The site on this target, a DUF669 domain-containing protein from Planococcaceae, poses a mixed chemical problem. Aromatic rings lie among charged side chains and polar backbone groups, spread over strands and loops, so a binder must cover greasy surface without stranding the polar atoms beside it.

Target: MGFKINFDEENTSKGFELVEEGKYEATILNAKAEVFEGNPNIAFDVEIRSDVNQPHQGAKVLFNTLYLTSTVEEYKENTEKKRNSFLVACGYKGKQNLDLDEVVRNILGKSVLVYIKHKPSKKDPNQKFANVSFVAESKVNPPVPQGPPIVVGDDDLPF

Starting binder, a helical miniprotein of 65 residues: SEKLIEELTIELIEILNEYLSPENVIKFMPEFMEIIEKLVARGMTKEEILFVLREQVLKVENRLN

Here is the predicted structure of the unmutated complex.
Amino acid sequence: MGFKINFDEENTSKGFELVEEGKYEATILNAKAEVFEGNPNIAFDVEIRSDVNQPHQGAKVLFNTLYLTSTVEEYKENTEKKRNSFLVACGYKGKQNLDLDEVVRNILGKSVLVYIKHKPSKKDPNQKFANVSFVAESKVNPPVPQGPPIVVGDDDLPF
Amino acid sequence: SEKLIEELTIELIEILNEYLSPENVIKFMPEFMEIIEKLVARGMTKEEILFVLREQVLKVENRLN
């Protein structure tokens, strides 16, 4: 009867957990331009900031999509408004033409407020994933540097 | 880590077949193999990589519908 549990709080799958629905201060870890079924988008990952008092610190919400426009006319205006709101959250201002390759590099490491929603699988409704449904301006001052800058680059991305 | 990639590929195929049509499994397989290779190269554990793969499969399923 003498089995002992070798418990180690630090030896866990921290950072790869289902983030509960809500709003979180987050950092953009990775972004790239892509096209999915003819729709141009920015694919991006975020990490829930550990320097803000909130649940799920360090957790990642991966494989989010920001559509740049829509091939469906009904959705085009709202899609482009959501895109512009995302860019404002990343510090863009005014009316300007933006180079997409520069945008995806410039938004790396930006602090934003992410809205997390769950979406169920259609094939198995008991399976769900966390998705960034909207990105707004951070409500917290930029993180205070505590050491070497965090480097966010393609080679360091989880995907 | 050739063995790890092989094990992950087997698990990926099971996950893909669970959620996607056979046509879409074939269509998206190269993207998922690229993810495996990158994450193994970063030294992630099998369990962490499987979490990432499952999340991606679910998001692909959602985008297709």

All structures and outcomes here are computed predictions, untested by experiment. Each round changes binder residues in the working design, the best so far, and is judged against it.

## Round 1

Is L39→Y/R42→I/Q56→N an improvement on the starting design? No, it is a predicted step backward. Originally, L39 and R42 rest against the target's tail, L157 to F159, and Q56 against target F63. The variant cannot be placed reliably, so its contacts offer no explanation.

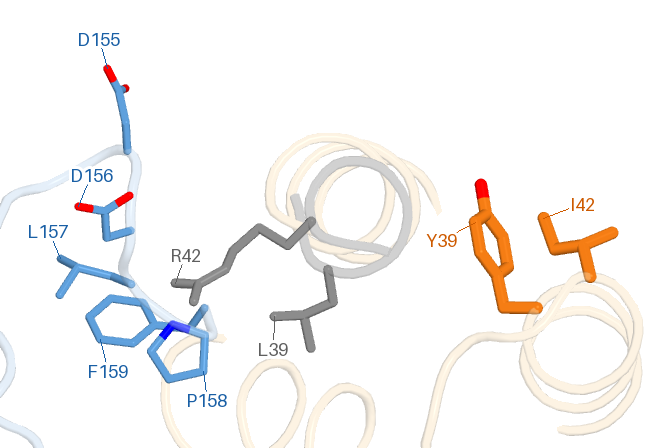
R42→I/L39→Y laid onto the earlier pose near target L157, P158 and F159, with old side chains gray, new ones orange and target residues blue. Throughout, dashed lines are the polar contacts of just the one model drawn; some don't hold up in repeat predictions, and the text doesn't count them.

## Round 2

How does Y19→W/E48→V/E55→V rate for binding? Most likely harmful, by prediction. Beforehand, Y19 meets target S121, E48 meets target F16, and E55 grazes target F129 and A130. No dependable pose emerges. Valine favors helices less than glutamate does, so two in helix 3 may unsettle it.

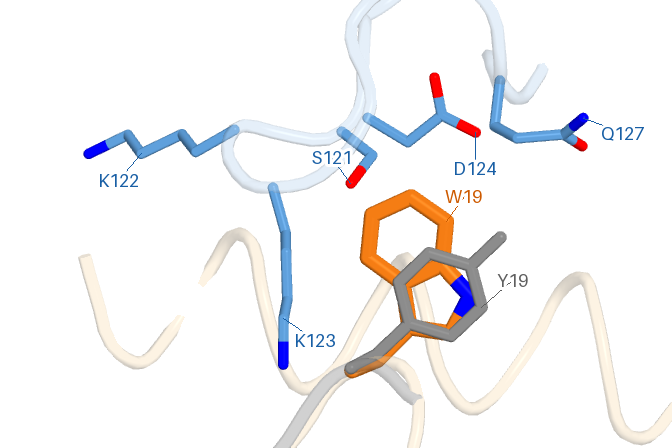
Y19→W laid onto the earlier pose near target S121, D124 and Q127.

## Round 3

Does F51→T/E55→F/N65→D bind more tightly than the working design? No, it is expected to bind less tightly. F51 had covered target F16 and E17, and N65 had touched target K122. The new arrangement is uncertain, but threonine may be too small to replace the ring.

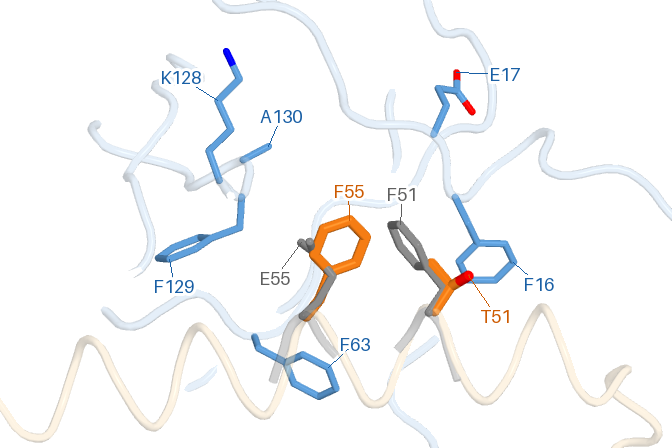
F51→T/E55→F beside target F16, E17, F129 and A130.

## Round 4

Is E55→Q/Q56→M/L64→F an improvement? Yes, a predicted improvement, and all three changes carry forward. Where glutamate only brushed the target, Q55 lies against F129 and hydrogen-bonds to the A130 backbone. M56 keeps the contact with target F63, and F64 reaches target F36, where leucine had no steady partner. An amide can donate a hydrogen bond as a carboxylate cannot, and a ring offers broad packing surface, so either may contribute.

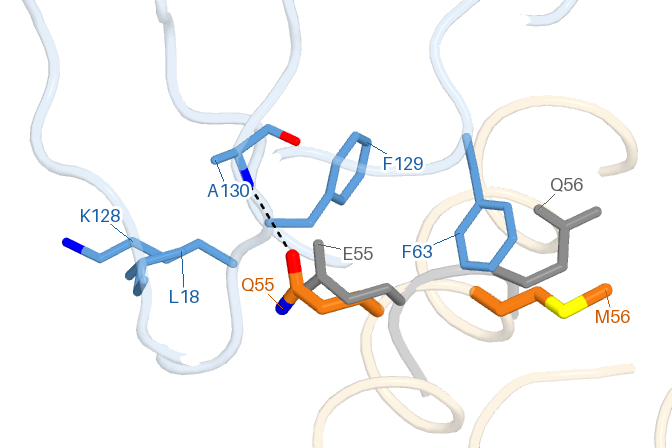
E55→Q/Q56→M beside target F63, F129 and A130.

## Round 5

How does Q55→L/R63→M/F64→W rate? Probably harmful, as modelled, and the binder's placement becomes unclear. Leucine cannot form Q55's hydrogen bond, methionine cannot form R63's salt bridge to target E34, and tryptophan enlarges the ring that met target F36. Any of these could be responsible.

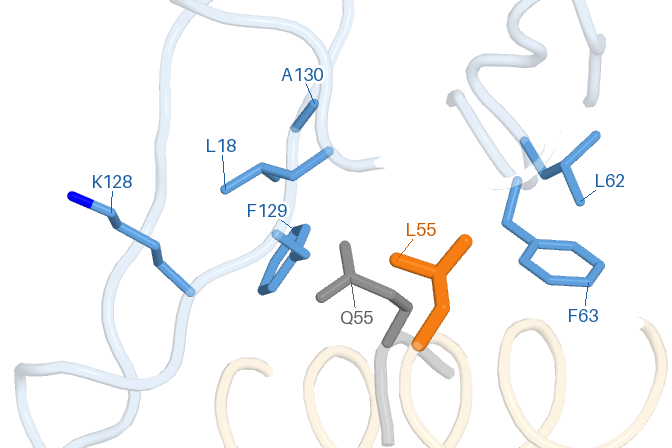
Q55→L beside target K128, F129 and A130.

## Round 6

Does R42→Y/R63→Y bind more tightly? No, predicted binding is about as tight. Y42 meets target P158, where arginine now lacks a steady contact. Y63 stays on target F36 and trades the salt bridge with target E34 for a hydrogen bond to target E37. Gains and losses may cancel, and neither change is kept.

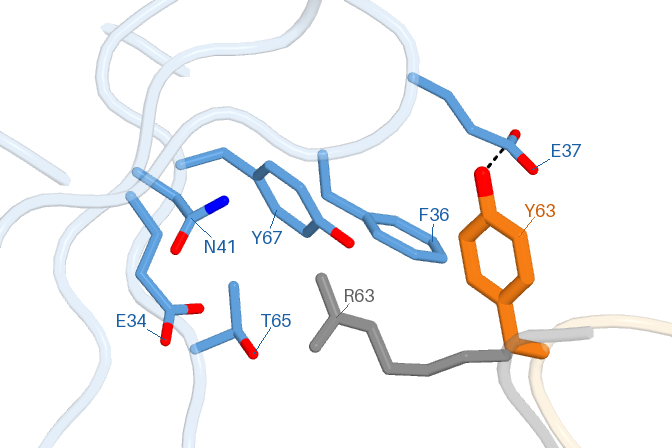
R63→Y beside target E34, F36 and E37.

## Round 7

Does F51→Y/E61→D/N62→A improve on the working design? No, it is a large predicted step backward, with no trustworthy pose. F51 had nestled against target F16, E17 and L18, where an added hydroxyl may fit poorly. Aspartate may be too short for E61's hydrogen bonds to target S121 and the K122 and K123 backbone. Alanine also trims the side chain that met target F129.

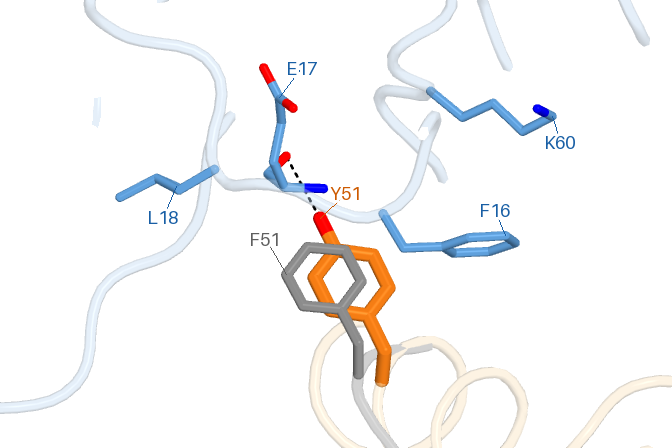
F51→Y beside target F16, E17 and L18.

## Round 8

How does M44→N/F51→Y/K59→A rate? Most likely very harmful, by prediction. M44 had leaned on target F16. K59 had lain against target F63, F129 and N131, hydrogen-bonding to target N64 and the backbone of L62 and A130. Alanine cannot supply that network, though the uncertain pose and accompanying changes leave its share of the loss unknown.

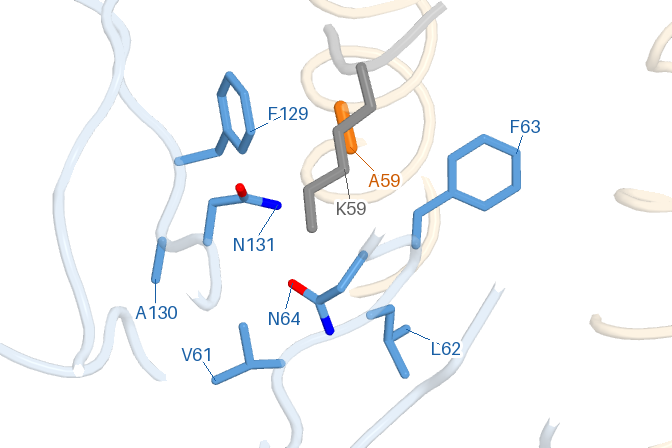
K59→A among target L62, F63, N64, F129 and A130.

## Round 9

Does E61→D/R63→M/F64→L bind more tightly? No, far less tightly in the prediction, which finds no convincing placement. The changes shorten E61, remove R63's charge and take away the ring against target F36. Weakening three neighboring contacts together may loosen the end of helix 3.

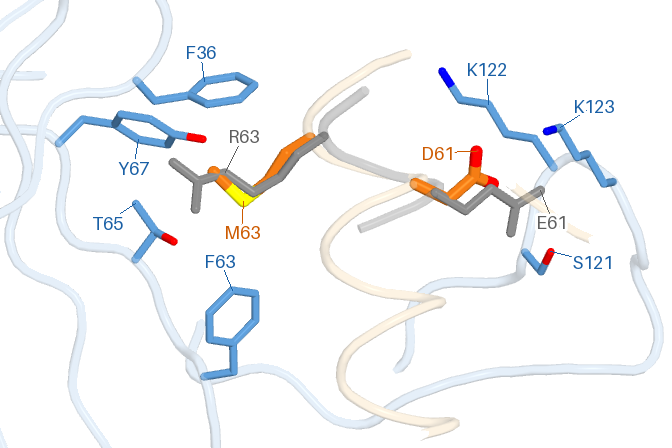
E61→D/R63→M beside target F36, S121, K122 and K123.

## Round 10

Is R54→H/E61→Y an improvement? No, it is predicted to be on par and is not kept. H54 hydrogen-bonds to target Q127, which arginine only skimmed. Y61 gives up glutamate's hydrogen bonds and rests on target K122 and K123. Those bonds thus seem replaceable when other contacts compensate.

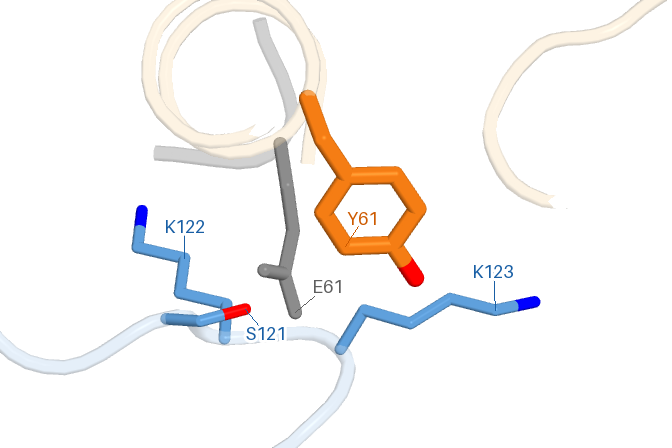
E61→Y beside target S121, K122 and K123.

## Round 11

How does F51→Y/M56→E rate? Probably very harmful, as computed, with no reliable pose. Glutamate brings negative charge to where methionine met target F63, and an aromatic ring is usually a poor partner for a carboxylate. All three variants containing F51→Y fare far worse, which casts suspicion on the hydroxyl too, although it is never tested alone.

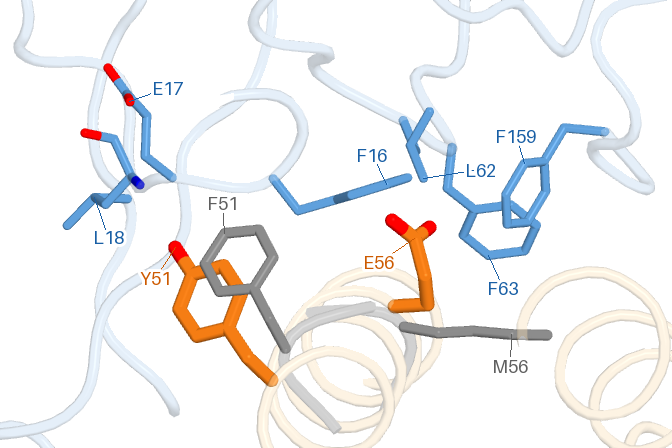
F51→Y/M56→E beside target F16, L18 and F63.

## Round 12

Does E18→M/R42→E/E48→M bind more tightly? No, it is expected to bind about as tightly, and the working design stays. M18 removes a like charge near target D124, and its backbone hydrogen-bonds to target K123. Position 42 remains without a steady partner, and M48 touches target S13 and F16 as glutamate did. None of the three original charges appears essential.

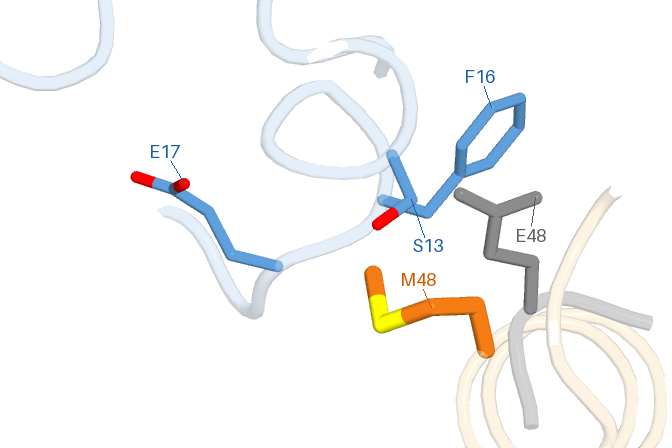
E48→M beside target S13, F16 and E17.

## Round 13

Is L39→V/R42→W/Q55→Y an improvement? No, it is a large predicted setback, and the pose is unresolved. Neither L39 nor R42 holds the target steadily in the working design, so losing Q55's bond to target A130 is a plausible cause, though not an isolated one.

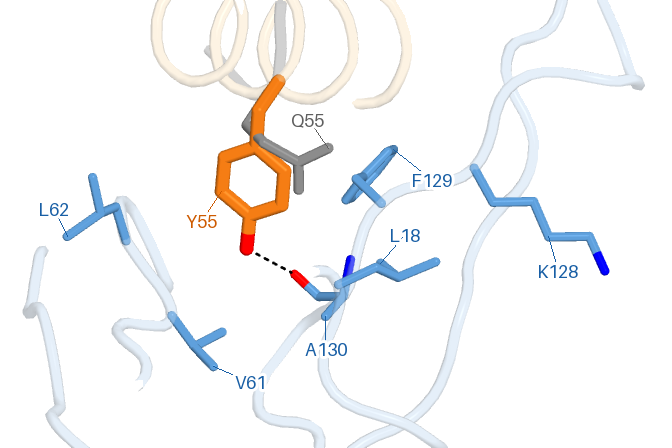
Q55→Y beside target L62, F129 and A130.

## Round 14

How does E48→M/L58→Y rate? Most likely harmful, by prediction. L58 had fitted against target Q127, K128 and F129, and the new contacts cannot be read with confidence. Since E48→M appears tolerated in round 12, the bulkier tyrosine is the likelier cause.

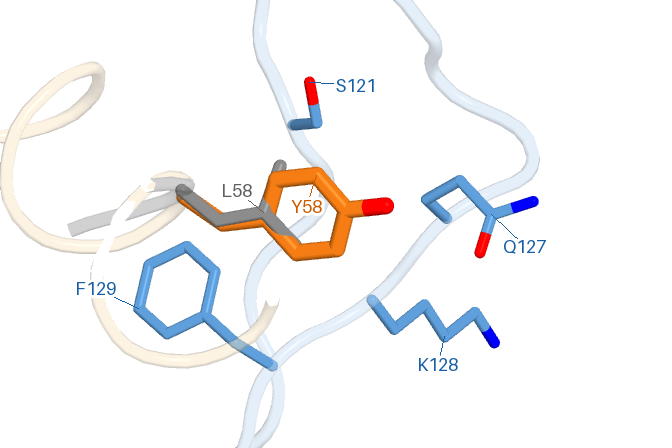
L58→Y beside target Q127, K128 and F129.

## Round 15

Does Y19→F/E48→D/F64→Y bind more tightly? Yes, predicted binding is tighter, and this becomes the working design. F19 keeps its contact with target S121 and adds Q127, while D48 stays on target F16 and Y64 on target F36. Shedding the hydroxyl may let ring 19 settle closer, but these small differences do not reveal which change helps.

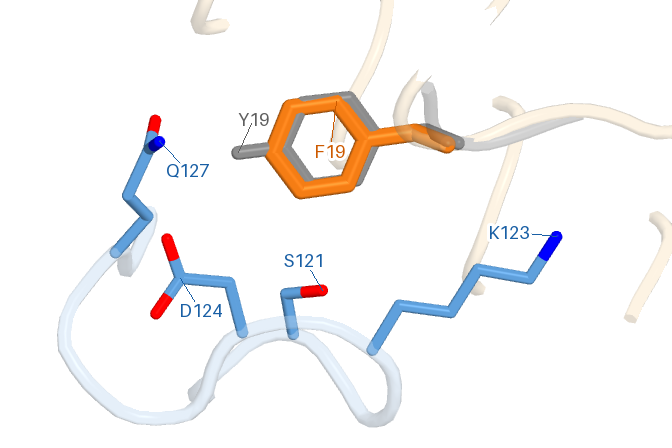
Y19→F beside target S121, D124 and Q127.

## Round 16

Is E18→K/M56→K an improvement? Yes, a large predicted improvement, and both changes are kept. K18 turns a like-charge encounter with target D124 into a salt bridge, which may achieve more than simply removing the charge in round 12. K56 still lies against target F63, and lysine's long chain and positive tip can both suit an aromatic ring. Their contributions cannot be separated.

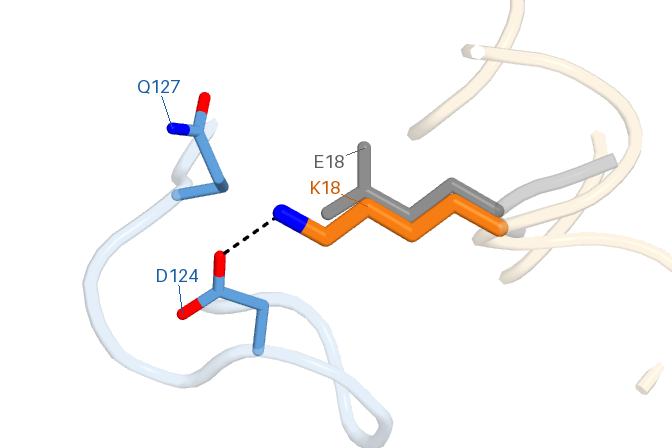
E18→K beside target D124 and Q127.

## What the target wants

The round 16 design is the best overall, with a confidently modelled interface and far better predicted binding than the start. It carries E18→K/Y19→F/E48→D/E55→Q/Q56→K/L64→Y.

Final binder: SEKLIEELTIELIEILNKFLSPENVIKFMPEFMEIIEKLVARGMTKEDILFVLRQKVLKVENRYN

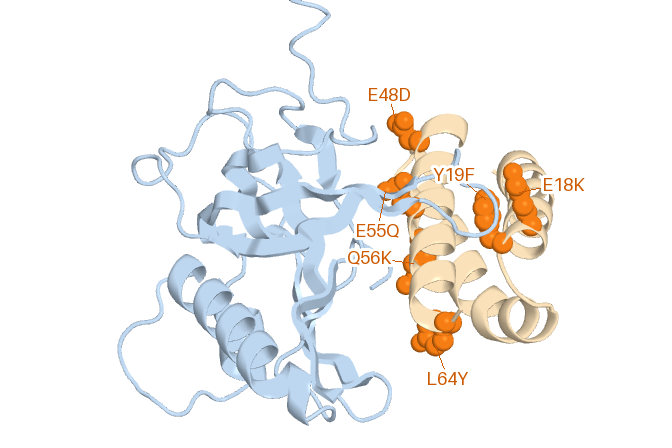
The final complex, with the target pale blue, the binder pale orange and side chains that differ from the start as orange spheres.

The predictions favor an interface carried by binder helix 3, though each preference is inferred from grouped changes. Nonpolar F51 and V52 cover the patch around target F16, and L58 meets target F129. The hydrogen-bond donors Q55 and K59 engage the target backbone around A130. Lysine suits position 56 beside target F63, and phenylalanine or tyrosine suits 64 beside target F36. On helix 1, the favored pair is a positive charge at 18, facing target D124, and phenylalanine at 19.

Binder positions 42 and 48 allow some variety, and 61 and 63 can accept tyrosine. The predictions argue against threonine or tyrosine at 51, hydrophobic or aromatic residues at 55, glutamate at 56, tyrosine at 58, alanine at 59, aspartate at 61 and methionine at 63.